# Mutational analysis of a minibinder against a PqqD family protein

Target, a PqqD family protein from Eubacteriales: MKVKSGLMLREIAGEWVVVPLGARVVELNGIITLTESGAFLWRLLEKGAEENELTAALLKEYDIDEATARSDIGRFLDTIRQNSLCEAEVAKEAGEVK

Starting 90-residue minibinder: GNALSISQLVDMNIYKPPREELEAILEEEEEEEEEEEEDEEETEEERERRKSLKIFRKFIKILKKRNGGTPFTDEFVHRLLEVWDEYVSQ

Modelled complex:
């Protein structure tokens, strides 16, 4: 999963905020705030990351158990999908199959 | 040790104005734009940027009014608009 361009992450007055730019202003019609760990995951999604990669990164960076990490990440990604904040296609490397 | 550990909650909050108020903003902006005198130096891109800023400012004011507290303090709103303006100026 990779989040859409035109969604700028900034720390504003102690809050992590995703700020819509250009056409995203009308598309989003809103403001998004993230927890510190949410912002950490958002930065990974700006480059593109799979759910297992996000889980591994969260466990390495924060002192939480795997079940909690997977649950939180699952909900985070579902929210991103439901609000159309990610690119429509998942990049898959073309490789030999079989 | 305890099974409960101090954990960082991954969370996202999305603040949107009500659809009715958003539609009113968009309609108001179209009316204002039709009544505005054209600036002979303003390009189509500059016009769209100015329009987007006006829309953004208006819906932030609605969110501040409706959310009355965290995160929409006066400081937060002021800084948010500064960040938006700095980006557009680049």

The binder pairs a short strand with the target strand containing Ile31 and Thr33. The preceding binder loop lies against the target's helices, while the binder's second and third helices cover a largely nonpolar surface around target Ile12, Val19, Val25 and Ile31. All structures and binding effects are computed, and none is measured experimentally. Each mutant is made from, and compared with, the working design, the best one so far.

## 1. N13R/F76Y/L80H

The binder with N13R/F76Y/L80H is a weaker predicted hit than the starting design. It cannot be placed reliably on the target, so its contacts offer no explanation. Binder Leu80 originally rests on target Ile12, Val19 and Ile31, where a polar histidine may fit poorly, but the mutations are not separated.

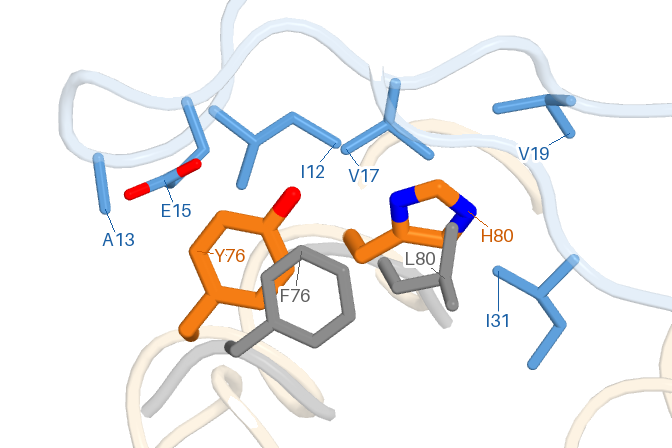
F76Y/L80H near target Ile12, Val17, Val19 and Ile31, with old side chains gray, new ones orange and target residues blue. Dashes in these pictures mark polar contacts in a single prediction; the text counts only contacts that most of the models share.

## 2. Y15F

Y15F has no clear effect on predicted binding. This binder strand residue keeps its backbone hydrogen bond to target Ile31 and its packing on target Thr33, suggesting that the hydroxyl is dispensable. The starting design stays.

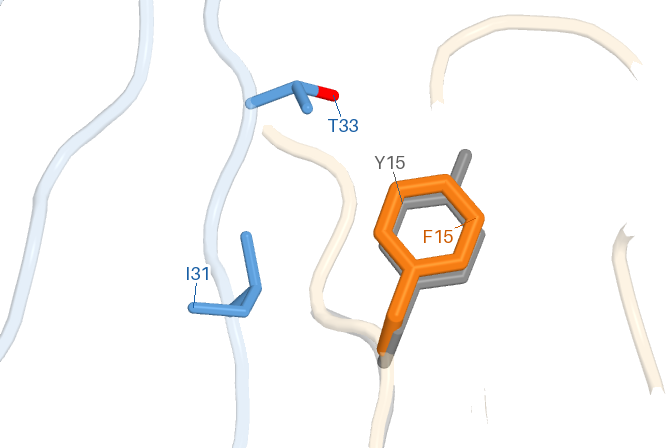
Y15F beside target Ile31 and Thr33.

## 3. L9T/Y15F/Y87M

With L9T/Y15F/Y87M, predicted binding holds steady. Binder Thr9 preserves the backbone hydrogen bonds to target Thr35 and Ser37, and binder Phe15 adds packing on target Ile31. Flexible Met87, in the binder's third helix, reaches target Arg10 and Val19 as well as Met8 and Leu21. These extra contacts bring no net gain, and the mutant is not kept.

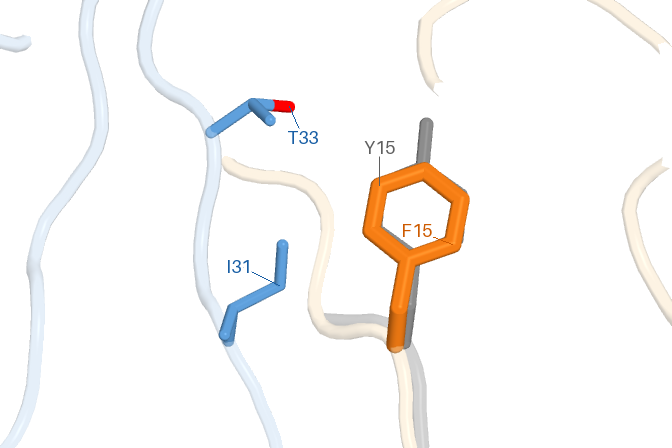
Y15F with target Ile31 and Thr33.

## 4. Q8G/F76W

The Q8G/F76W binder is a comparable predicted hit to the working design and does not replace it. Glycine removes the packing of binder loop residue 8 on target Tyr62. Binder Trp76 gains a hydrogen bond to the target Ile12 backbone, while contact with target Ala13 is lost. The gain and losses may offset each other.

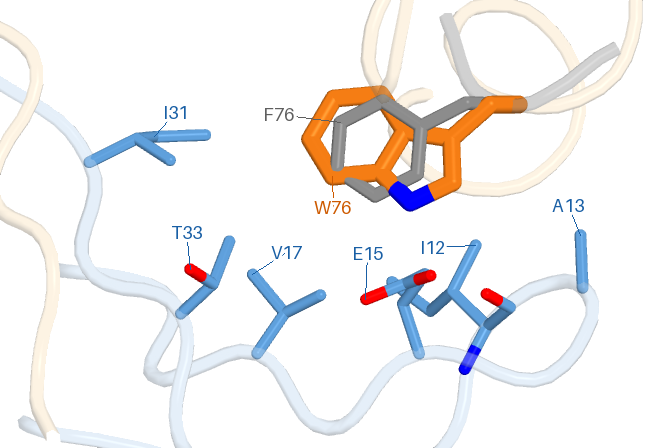
F76W near target Ile12, Ala13, Glu15 and Val17.

## 5. L22F/Y87F

L22F/Y87F leaves computed binding essentially unchanged and is set aside. Phe22, in the binder's first helix, still meets target Asn29 and now reaches Val26. Binder Phe87 covers target Met8 and Leu21 as tyrosine does, so this hydroxyl also appears unnecessary.

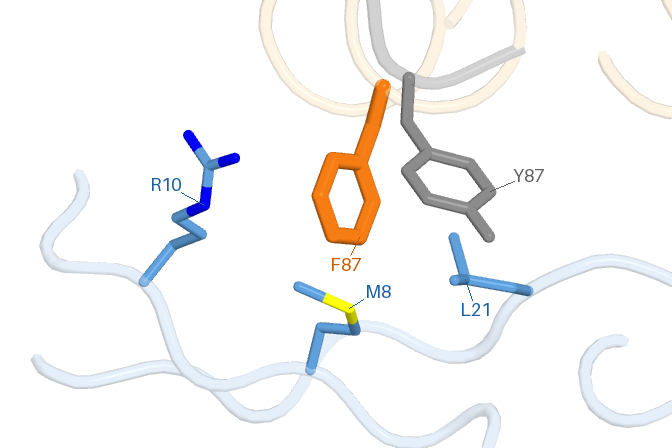
Y87F near target Met8, Arg10 and Leu21.

## 6. L9F/N13R/L80I

With L9F/N13R/L80I, predicted binding improves. Where binder Leu9 offers only backbone hydrogen bonds, Phe9 also packs against target Ser37, Tyr62 and Ile64 and adds a backbone hydrogen bond to target Asp72. Binder Arg13 and Ile80 keep their predecessors' contacts. An aromatic ring covering a mostly hydrophobic patch is the likeliest cause, although it is not tested alone. All three mutations enter the working design.

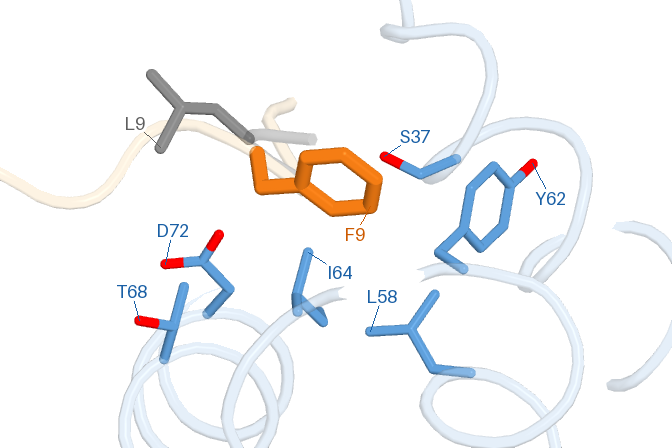
L9F among target Ser37, Tyr62, Ile64 and Asp72.

## 7. F72L/F76L/I80M

The binder with F72L/F76L/I80M is a weaker predicted hit and is discarded. Binder loop residue Leu72 only grazes target Ile31, on which the phenylalanine packs. Binder Leu76 loses target Ala13, Val17 and Ile31, and binder Met80 trades target Val19 for Val17. Thinner coverage around target Ile31 may be responsible, even though binder Leu63 moves into contact with it.

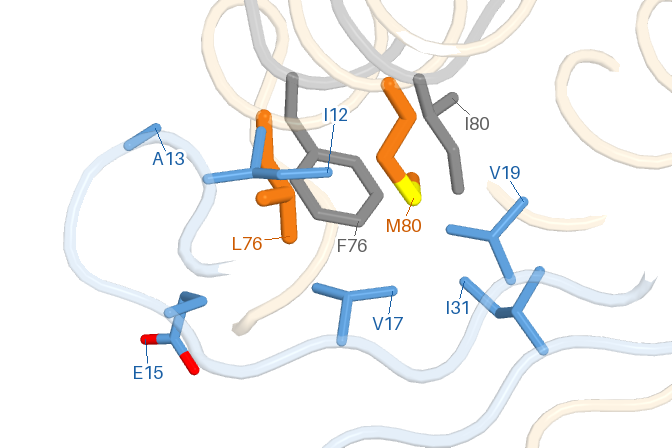
F76L/I80M near target Ile12, Val17, Val19 and Ile31.

## 8. K16E/P71F

K16E/P71F has little effect on predicted binding and is not retained. The charge reversal at binder strand residue 16 reduces its packing on target Asn29 to a marginal contact. Binder Phe71 reaches target Thr33 in addition to Glu15, but the binder's third helix loses some packing on target Ala13 and Ile31.

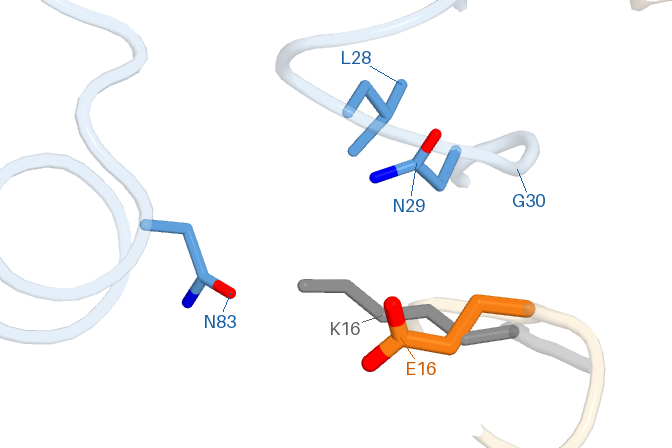
K16E near target Leu28, Asn29 and Gly30.

## 9. F59Q

With F59Q, predicted binding improves. Phe59, in the binder's second helix, lies across target Val25, Asn29, Gly30 and Ile31. Glutamine gives up much of that packing but hydrogen-bonds to target Asn29 and the Val25 backbone, and the binder Pro17 backbone now bonds to target Asn29 too. This single mutation accounts for the gain, probably because an amide satisfies polar groups that a phenyl ring can only cover. It is carried forward.

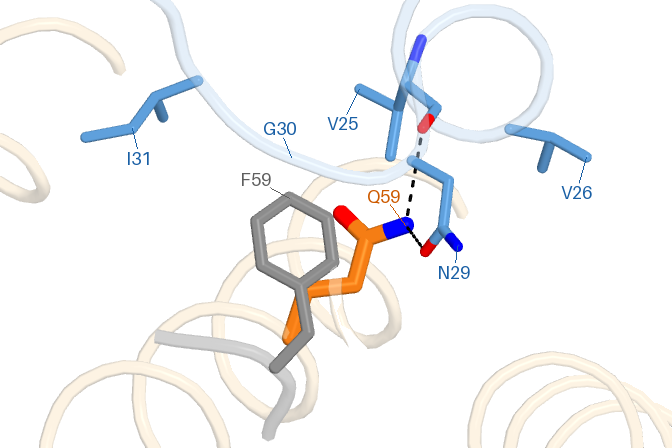
F59Q near target Val25, Asn29, Gly30 and Ile31.

## 10. R79E

The R79E binder is a comparable predicted hit to the working design. Arg79, in the binder's third helix, only brushes the target, whereas glutamate packs on target Ala13 and hydrogen-bonds to its backbone. The new bond may merely replace one to water, and arginine stays.

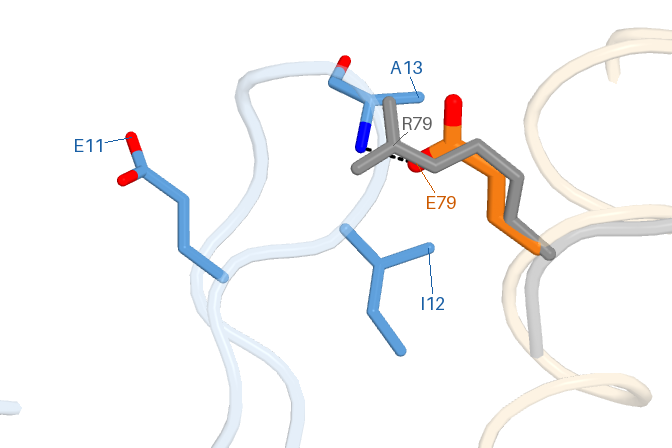
R79E beside target Glu11, Ile12 and Ala13.

## 11. S7K/Y15H/I60S

S7K/Y15H/I60S weakens predicted binding and is dropped. Binder His15 keeps the strand pairing and hydrogen-bonds to target Thr33, but no longer packs on target Ile31. Binder residues 7 and 60 have little target contact before or after, while the bond from binder Pro17 to target Asn29 disappears. Polar replacements beside hydrophobic target Ile31 may be unfavorable, or serine may destabilize the binder's second helix.

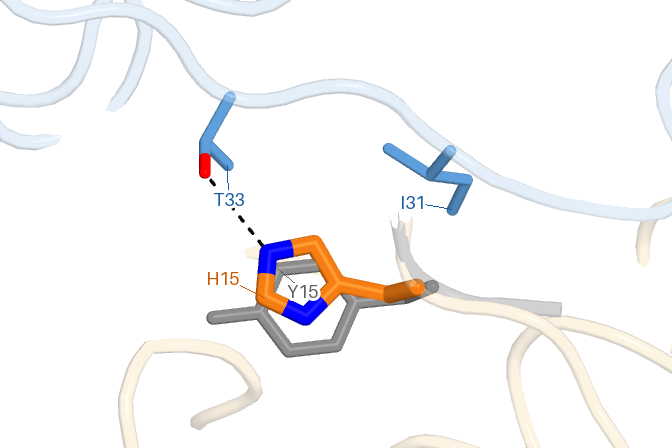
Y15H beside target Ile31 and Thr33.

## 12. V10I/E48D/F72N

With V10I/E48D/F72N, predicted binding weakens, and the mutant is rejected. Binder Ile10 fills the same pocket as valine, formed by target Leu41, Leu58, Asp72 and Phe76, although the loop's backbone bonds to target Asp72 are lost. Binder residue 48 remains off the interface, and binder Asn72 loses target Ile31. Together with the F72L-containing mutant, this suggests a role for the ring of binder Phe72.

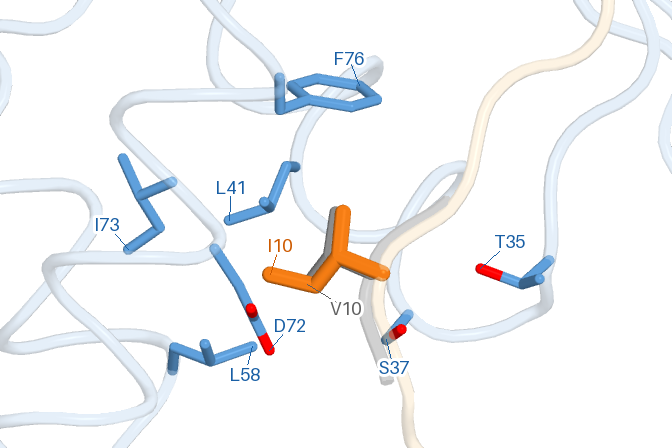
V10I among target Leu41, Leu58, Asp72 and Phe76.

## 13. R13E/P18K/F76L

The binder with R13E/P18K/F76L is a comparable predicted hit and is not adopted. Binder Glu13 keeps the backbone pairing with target Thr33 despite the reversed charge, and binder residue 18 remains peripheral. Binder Leu76 retains only target Ile12, while binder Ile60 and Leu63 gain packing on target Ile31. Since F76L is tolerated here, F72L or I80M becomes a likelier cause of the loss in mutant 7.

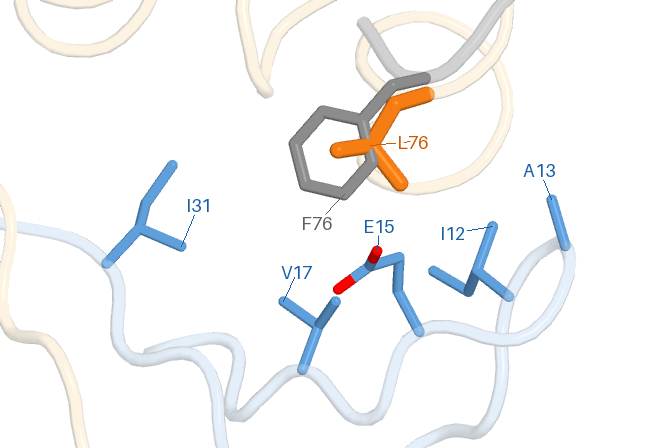
F76L near target Ile12, Ala13, Glu15 and Val17.

## 14. V10I/P17L

V10I/P17L improves predicted binding. Binder Ile10 occupies the same pocket as valine, and binder Phe9 gains packing on target Leu58, though both lose their backbone bonds to target Asp72. Just past the binder strand, Leu17 forms a backbone-to-backbone hydrogen bond with target Asn29. Unlike proline, leucine has a backbone NH to donate, which plausibly extends the strand pairing. Both mutations are carried forward.

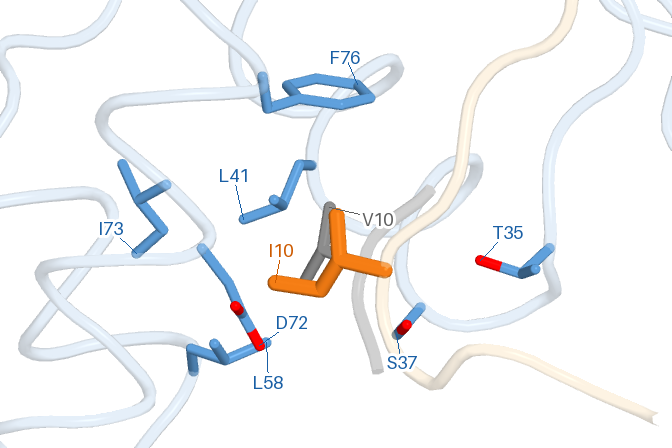
V10I with target Leu41, Leu58, Asp72 and Phe76.

## 15. I10V/D11G/Y15F

With I10V/D11G/Y15F, computed binding holds steady, so the working design stays. Binder Val10 regains its backbone bond to target Asp72, and binder Phe15 keeps the tyrosine's contacts. Binder Gly11 bonds to target Thr35 through its backbone, just as aspartate does. Restoring valine has no evident cost, pointing to P17L as the main source of the preceding gain.

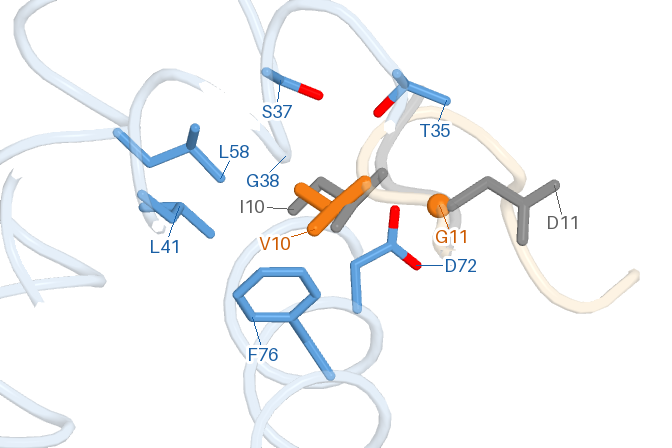
I10V/D11G near target Thr35, Leu41, Leu58 and Asp72.

## 16. L4F/D11G/W84Y

The binder with L4F/D11G/W84Y is a stronger predicted hit than the working design. Binder residue 4 stays clear of the target, and binder Gly11 preserves the bonds to target Thr35. Tyr84, in the binder's third helix, packs on target Val19 as well as Leu21 and Val25, and hydrogen-bonds to the target backbone at Gly22 instead of Pro20. Binder Ser52 also gains contact with target Gly22. A better fit of the smaller polar ring is the likeliest explanation, though W84Y is not isolated. All three mutations are kept.

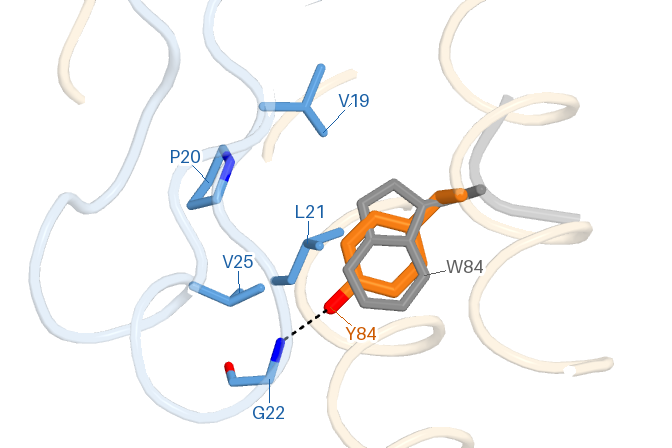
W84Y near target Val19, Pro20, Leu21, Gly22 and Val25.

## Final design and requirements of the site

The best design is mutant 16, which carries L4F/L9F/V10I/D11G/N13R/P17L/F59Q/L80I/W84Y. It is predicted to bind far better than the starting design, with a confidently modelled interface.

Final binder: GNAFSISQFIGMRIYKLPREELEAILEEEEEEEEEEEEDEEETEEERERRKSLKIFRKQIKILKKRNGGTPFTDEFVHRILEVYDEYVSQ

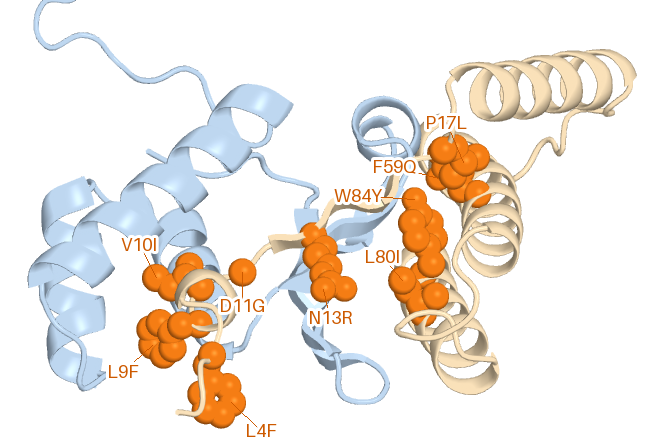
The final complex, with the target pale blue, the binder pale orange and side chains that differ from the start as orange spheres.

The predictions favor a binder whose backbone follows the target from Thr35 to Asn29, bonding through binder positions 9, 11, 13, 15 and 17. Positions 11 and 13 tolerate varied side chains, while position 17 appears to benefit from a free backbone NH. Hydrophobic residues anchor this segment of the binder: phenylalanine at 9, valine or isoleucine at 10, and tyrosine or phenylalanine at 15. Binder Met12 and Ile14, never varied, pack around target Ile32.

Over target Ile12, Val19 and Ile31, the models favor nonpolar cover from binder Phe56 (also unvaried), Phe72, a hydrophobic residue at 76 and isoleucine or leucine at 80. Where the target offers backbone and amide groups, they favor hydrogen-bonding binder side chains, namely Gln59 and probably Tyr84. Polar replacements at binder positions 15, 60, 72 and 80, and loss of the ring at 72, occur only in mutants with weaker predicted binding and are best avoided, although none is tested alone.